# Changing a minibinder against a putative Fis-like DNA-binding protein

The target is a putative Fis-like DNA-binding protein from Gammaproteobacteria.

Target sequence: MTKPLAKDPSTCAELGVAAEHTTAPLSDCVSQALADYFEQLEGHPAANLYEMLMTEVEVPLLKATLAHTNGNQSRAAEILGINRGTLRKKLKLYGL

Starting minibinder: MEEAKKAAKKAEKKAKKLIKAGKKVGAGEIVTIIADDQTETAKRLVKEVEKDPDETKIIKVKAFIPLIADIATAIIAFIISNNPS

The two are predicted to dock like this:
Amino acid sequence: MTKPLAKDPSTCAELGVAAEHTTAPLSDCVSQALADYFEQLEGHPAANLYEMLMTEVEVPLLKATLAHTNGNQSRAAEILGINRGTLRKKLKLYGL
Amino acid sequence: MEEAKKAAKKAEKKAKKLIKAGKKVGAGEIVTIIADDQTETAKRLVKEVEKDPDETKIIKVKAFIPLIADIATAIIAFIISNNPS
């Protein structure tokens, strides 16, 4: 236990992400996952990738921020850095 | 079709492990939100393809399920690595 305060690079490896032996930057993990995705498509067109992937990221982002603010949409919009009306539209779109 | 179902099942197993890890560091709520969202999507996509099997749709779902699982895993690992408690 020579580094009790170190937040571990090895956490990524323990959770089953096969990044080398250290926690890869989030951007590298995303890039690798996308490279694998395009390979798995086997030449078929990737339709609606932006909307599909952004939905998968945005929904939990909105849920987690609202949980943090106890449902206060105005506070959540401030934290997210987006217009309050924009947040409300997104919440309605996702049925949140 | 069997490969898409297997991918969704694998994603669900990984999600359970991620949720446990998140709870150990006090991040259980946010990790549960992230992990469950991606498994819900995987289940929905498999169900939709089962109702209207199309080779192109099956390939897209088979490829997309690991993508969202890997991204969710990376986000959760990032959160856990940066959680002070």
């Amino acid at each position: 236990m020579t580094k009790p305060l170190a937040k571990d690079p090895s956490t990524c490896a323990e959770l089953g992400v096969a990044a080398e032996h250290t926690t890869a930057p989030l951007s590298d993990c995303v890039s690798q996952a996308l490279a694998d995705y395009f390979e798995q498509l086997e030449g078929h067109p990737a339709a609606n990738l932006y909307e599909m992937l952004m939905t998968e990221v945005e929904v939990p982002l909105l849920k987690a921020t609202l949980a943090h603010t106890n449902g206060n949409q105005s506070r959540a919009a401030e934290i997210l850095g987006i217009n309050r009306g924009t947040l409300r539209k997104k919440l309605k779109l996702y049925g949140l | 079709m069997e490969e898409a179902k297997k991918a969704a099942k694998k994603a669900e197993k990984k999600a359970k492990k991620l949720i446990k890890a998140g709870k150990k560091v006090g991040a259980g709520e946010i990790v549960t939100i992230i992990a469950d969202d991606q498994t819900e999507t995987a289940k929905r996509l498999v169900k939709e393809v089962e109702k209207d099997p199309d080779e192109t749709k099956i390939i897209k779902v088979k490829a997309f399920i690991p993508l969202i699982a890997d991204i969710a895993t990376a986000i959760i690992a990032f959160i856990i690595s940066n959680n002070p408690s």

Every structure and every gain or loss in binding described here is a computer prediction, not a measurement.

## L18M + I34V + D37T

What happens when three binder positions change together? L18, on helix 1, rests against the target's L15. On helix 2, I34 grazes the target's P60, and D37 sits near the target's E56, another negative charge.

The predicted effect is neutral, so the starting design stays. M18 keeps the old contact, V34 settles against target P60, and T37 meets target V59 and P60. Elsewhere, binder K62 loses its salt bridge to target E42, so gains and losses may cancel.

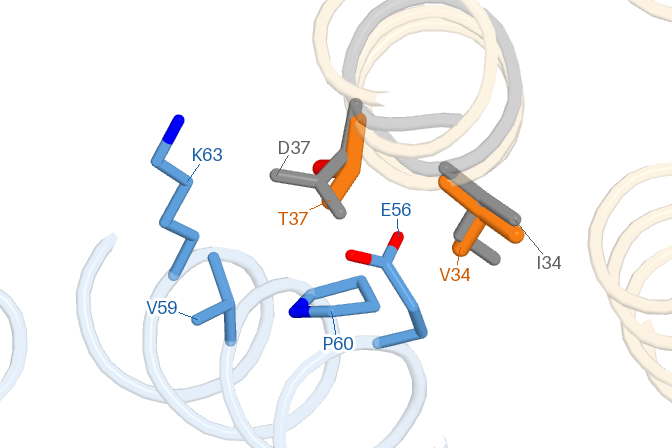
D37T and I34V beside target E56, V59, P60 and K63, with old side chains gray, new ones orange and target residues blue. Each close-up shows one of several predicted models, with close polar atoms joined by dashes; the text counts only contacts that most of the models share.

## K60Q

How does glutamine compare with lysine at binder position 60? On helix 3, K60 only brushes the target's L41, P45 and A47.

The predicted effect is positive, and this mutant becomes the best design so far. Q60 forms a hydrogen bond to the backbone of P45, in a target loop. Its shorter, neutral side chain probably helps by turning a loose approach into a defined contact.

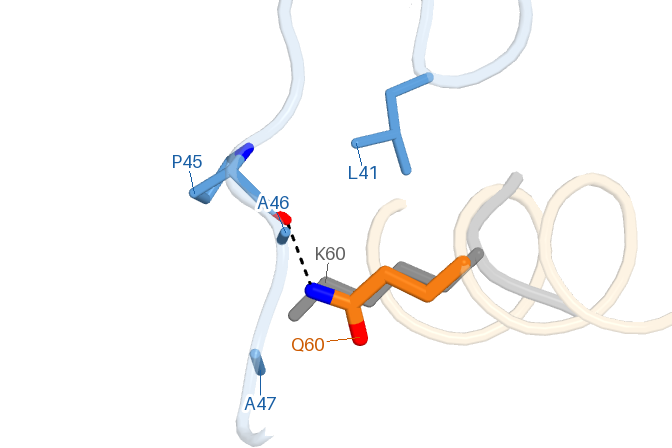
K60Q with target L41, P45, A46 and A47.

## P66N

What does asparagine do in place of the binder's P66? This helix 3 proline makes only faint contact with the target's Q40.

The change has a positive predicted effect and joins K60Q in the best design so far. N66 lies against target Q40 and hydrogen-bonds to it, while binder T56 gains a hydrogen bond to target H44. Binder L18 loses contact with target G16, and binder K62 its salt bridge to target E42. The new bonds may explain the gain, as may removing a proline, which cannot donate a helix's usual backbone hydrogen bond.

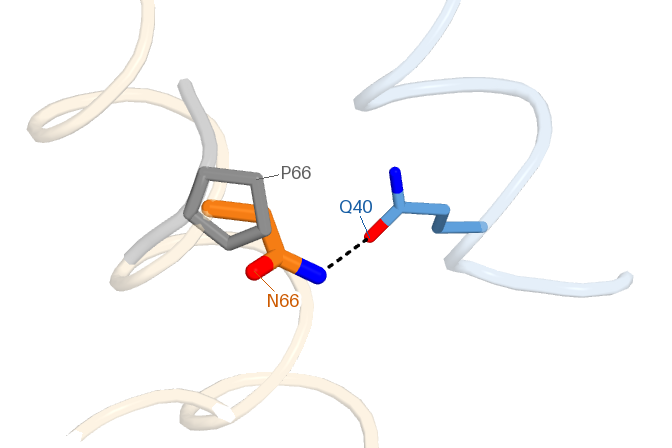
P66N next to target Q40.

## I59V

Does it matter if the binder's I59 shrinks to valine? It sits on helix 3, against the target's L41 and H44.

The predicted effect is negligible, and I59 stays. Valine reaches the same partners, which suggests that isoleucine's extra carbon adds little.

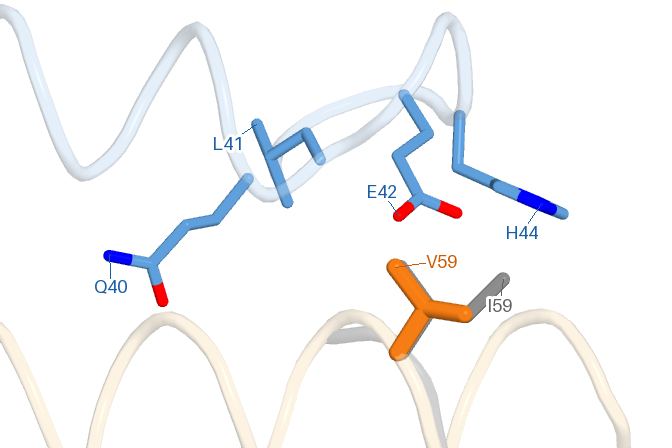
I59V among target Q40, L41, E42 and H44.

## I68S

What if the binder's I68, a hydrophobic helix 3 residue leaning on the target's charged E56, becomes serine?

This mutant is neutral in its predicted effect and is set aside. S68 hydrogen-bonds to target E56, while binder I71 shifts from target L53 to V30. The polar contact may just repay the lost packing.

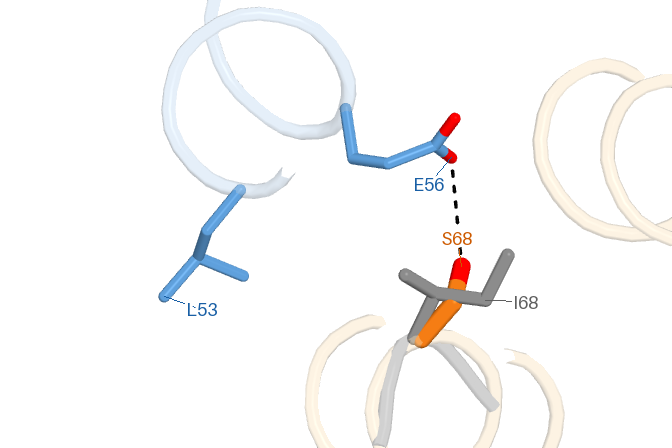
I68S near target L53 and E56.

## I68M

And what if the binder's I68, still against target E56, becomes methionine?

Here the predicted effect is negative, so isoleucine remains. M68 also lies against target E56, and the contacts do not explain the drop. A long, flexible side chain may be harder to accommodate here than isoleucine or serine.

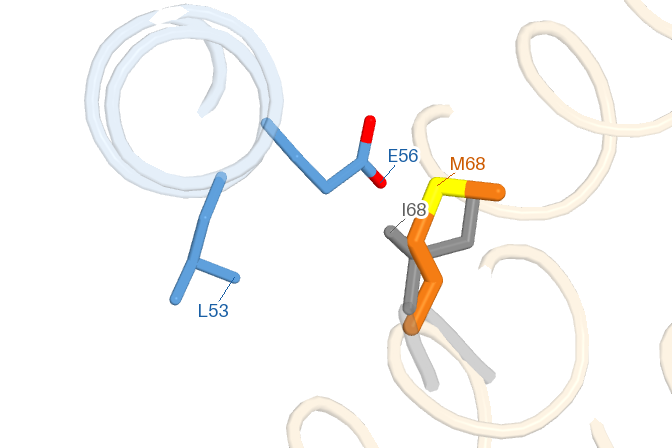
I68M near target L53 and E56.

## D37E

Does the length of the acid at binder position 37 matter? In the best design so far, D37 touches target P60 and forms a salt bridge with target K63, while lying near the negative target E56.

Glutamate has no appreciable predicted effect and is not kept. It retains those contacts and adds target V59, but the likely repulsion from E56 persists.

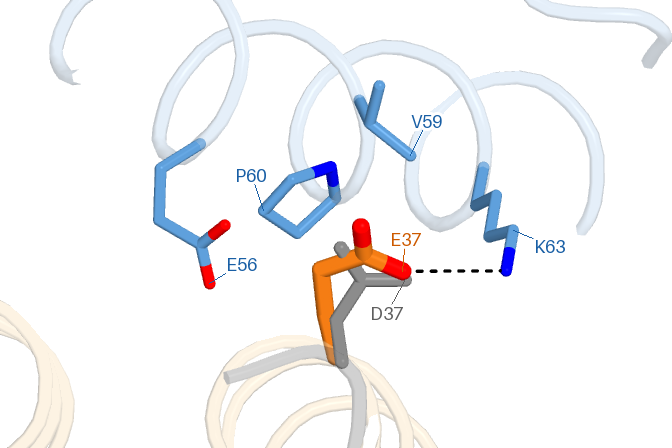
D37E with target E56, V59, P60 and K63.

## T73S

What comes of trimming the binder's T73 to serine? This helix 3 residue skims the target's A13.

The predicted effect is neutral, and threonine stays. Serine touches A13 just as lightly, so the methyl group seems to contribute little.

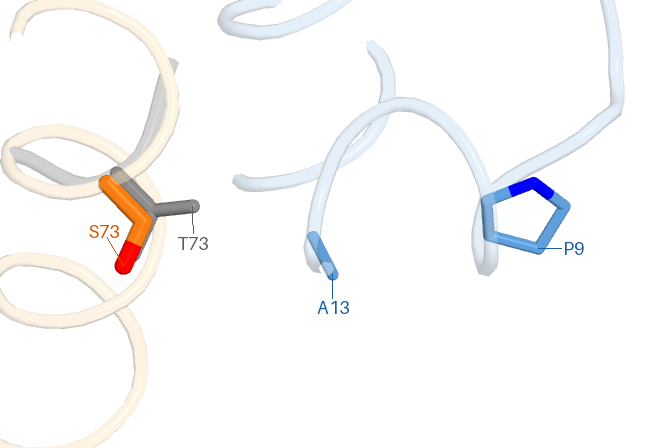
T73S beside target P9 and A13.

## I33E + E55R + F64I

How does the binder respond to a new acid, a charge reversal and the removal of a ring? Its I33 rests on target P60, K63 and A64, its E55 grazes target H44, and its F64 nestles among target Y37, L49, M52 and L53.

The predicted effect is strongly negative, and all three changes are dropped. E33 leaves target P60 and forms a salt bridge with target K63, while binder D37 loses its own. R55 finds no stable partner, and I64 holds only target Y37 and M52. Lost hydrophobic packing is a plausible cause, despite some new contacts elsewhere, but this mutant cannot single out one change.

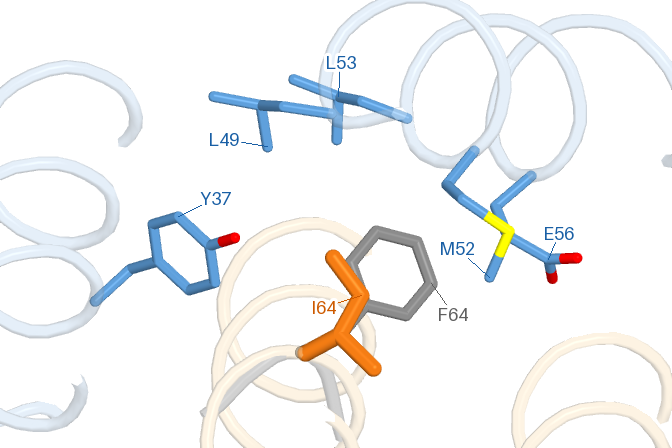
F64I in the triple mutant, with target Y37, L49, M52, L53 and E56.

## F64I

What does F64I do alone? The binder's phenylalanine spans the target's Y37, L49, M52 and L53.

Its predicted effect is negative, though less so than the triple mutant's, and F64 is retained. Isoleucine again misses target L49 and L53. Binder L45 and I71 pick up target M52 and V30 respectively, apparently without compensating. This patch seems to need the reach and broad face of the ring. The comparison also suggests that I33E, E55R or both added to the earlier loss.

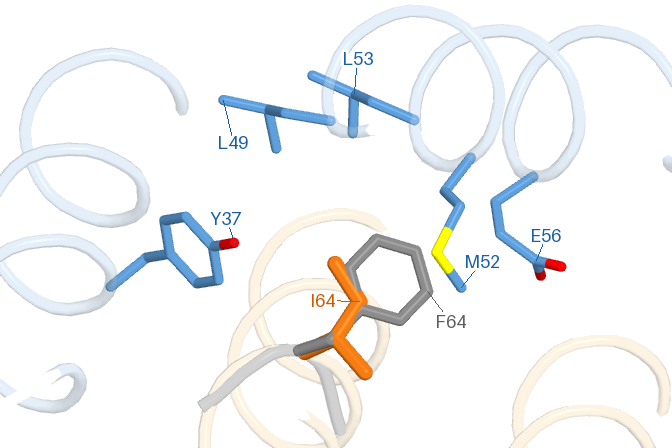
F64I alone, with target Y37, L49, M52, L53 and E56.

## A63H

How does histidine fare in place of the binder's A63? This helix 3 alanine sits against the target's Y37, Q40 and L41.

A large negative predicted effect rules it out. H63 touches target Y37 and Q40 and hydrogen-bonds to the Q40 backbone, but loses L41. Binder I59 also loses target L41, and binder N66 lets go of target Q40. The bulkier residue probably wedges its neighbors away, costing more than its hydrogen bond returns.

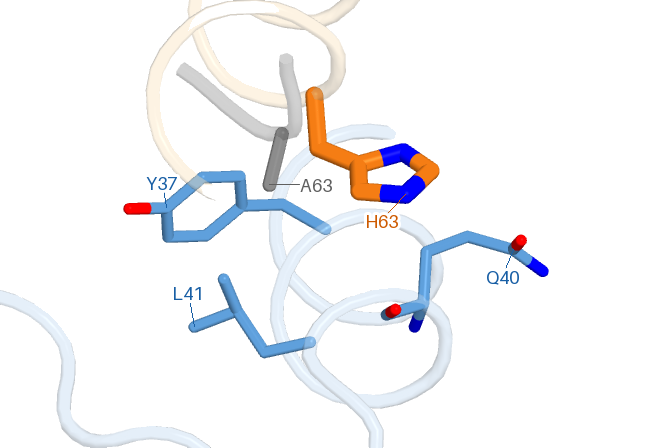
A63H against target Y37, Q40 and L41.

## I34V

What is the effect of I34V by itself? The binder's I34 is only just in contact with target P60.

The predicted effect is negligible, so I34 stays. Valine makes the same glancing contact, as expected of a position at the edge of the interface.

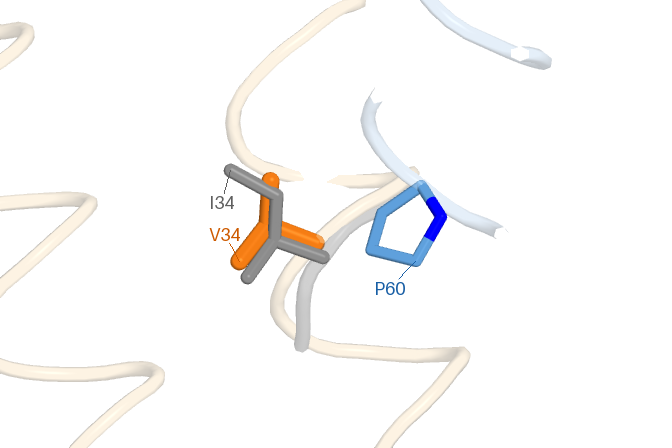
I34V next to target P60.

## D37N + I59V + I68S

What happens when D37N accompanies two changes already tried singly? Binder D37 touches target P60 and pairs with target K63, close to target E56. Binder I59 rests on target L41 and H44, and binder I68 on E56.

Together they have a positive predicted effect, and all three enter the best design so far. N37 gives up the salt bridge, keeps P60 and hydrogen-bonds to both the side chain and backbone of target E56. S68 also bonds to E56, and V59 keeps the old partners. Binder F64 loses target L49, and binder I71 moves from target L53 to V30.

The likely gain is that E56 now faces neutral hydrogen-bond donors in place of a like charge. I59V and I68S were each neutral, which points toward D37N, but it is never tried alone and may depend on them.

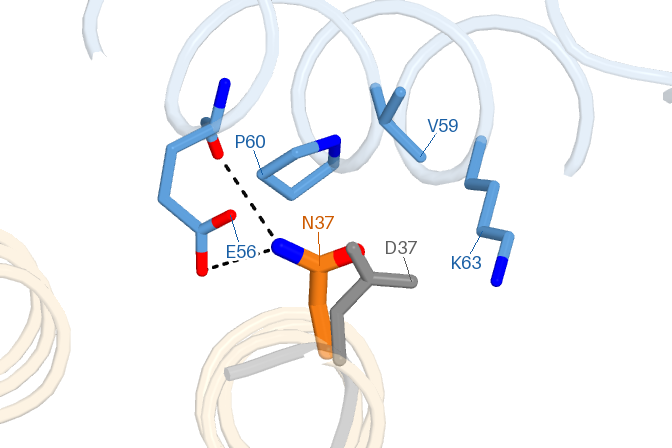
D37N with target E56, V59, P60 and K63.

## Q38M

Does methionine at binder position 38 make a difference? On helix 2, Q38 only brushes target E56.

With a neutral predicted effect, the change is left out. M38 makes equally faint contact, so the polarity of this side chain probably matters little.

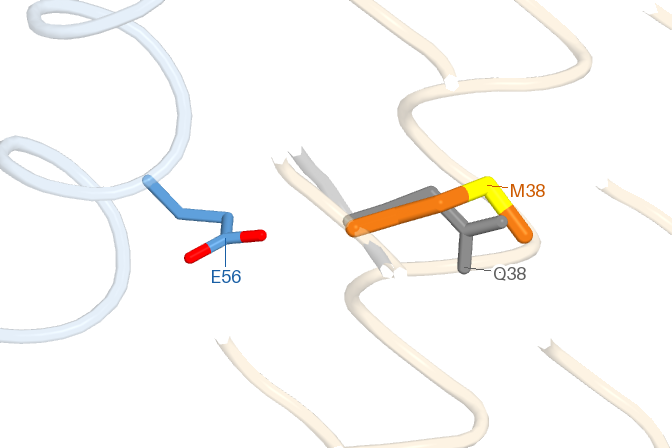
Q38M near target E56.

## A63W

What about tryptophan at binder position 63, where alanine still meets target Y37, Q40 and L41?

The predicted effect is sharply negative, and alanine stays. W63 and binder V59 both lose target L41, binder F64 loses target Y37, and binder T56 slides from target H44 to P45. New contacts with target L49 and M52 do not rescue it. Histidine and tryptophan both disrupt the L41 contacts, which suggests there is too little room for a ring.

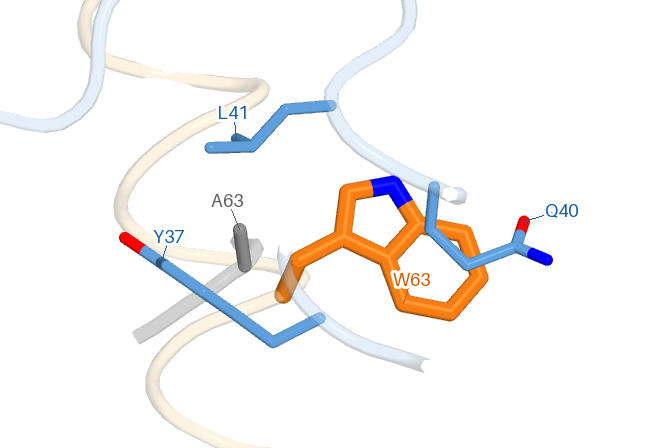
A63W against target Y37, Q40 and L41.

## I30V

How does shortening the binder's I30 to valine play out? This helix 2 residue lies against target A64.

There is no clear predicted effect, and I30 is kept. V30 now hardly reaches A64, so close contact there seems dispensable.

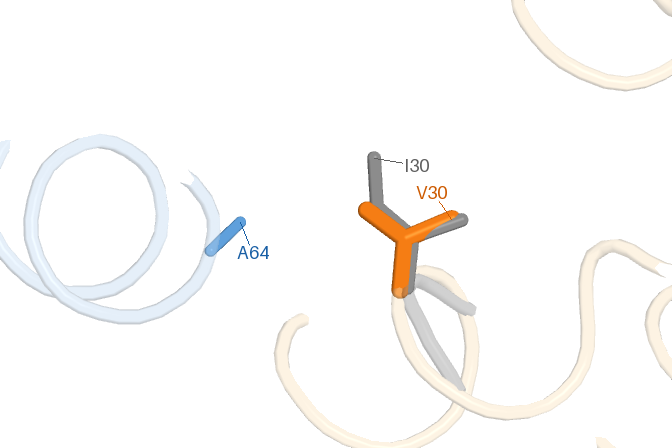
I30V beside target A64.

## K13R

What follows from swapping the binder's K13 for arginine? This helix 1 lysine has no consistent contact with the target.

The predicted effect is neutral, and the change is not adopted. R13 finds no lasting partner either, which probably explains the result. Elsewhere, binder L45 and F64 gain contact with target M52 and L49 respectively, to no evident benefit.

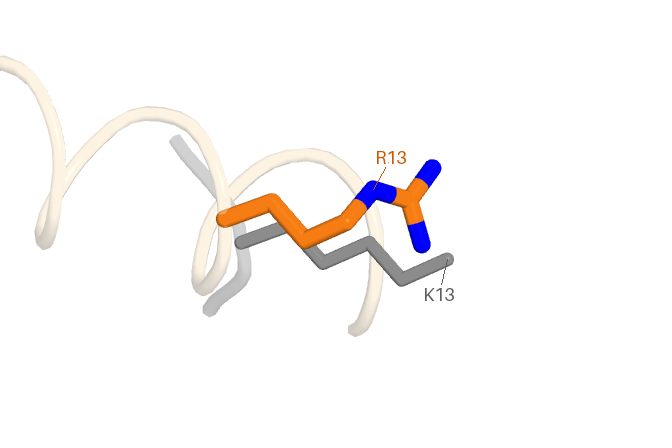
K13R, with no target residue close enough to draw.

## K60Q + P66N + D37N + I59V + I68S

The best design overall carries these five changes. Their combined predicted effect relative to the start is strongly positive, and the interface is modelled with confidence.

Final minibinder: MEEAKKAAKKAEKKAKKLIKAGKKVGAGEIVTIIADNQTETAKRLVKEVEKDPDETKIVQVKAFINLSADIATAIIAFIISNNPS

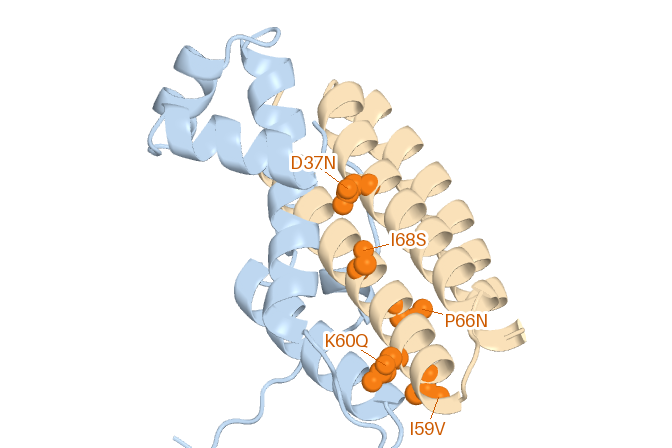
The final complex, with the target pale blue, the binder pale orange and side chains that differ from the start as orange spheres.

## What this target wants from a binder

The predictions favor a hydrophobic center on binder helix 3. Position 63 does best as a small alanine against target Y37, Q40 and L41, and position 64 as an aromatic ring over target Y37, M52 and L53. Either valine or isoleucine serves at binder position 59. Binder L67 and, on helix 2, I33 extend the packing, though neither is tested alone.

Around that center, the predictions favor neutral hydrogen-bonding side chains on the binder: glutamine at 60 for the target's P45 backbone, asparagine at 66 for target Q40, and asparagine at 37 together with serine at 68 for target E56. Modest changes at binder positions 13, 30, 34, 38 and 73 make little predicted difference.

The models argue against bulky rings at binder position 63, isoleucine in place of the ring at 64, and methionine at 68. An acid at 37, facing target E56, is probably also best avoided.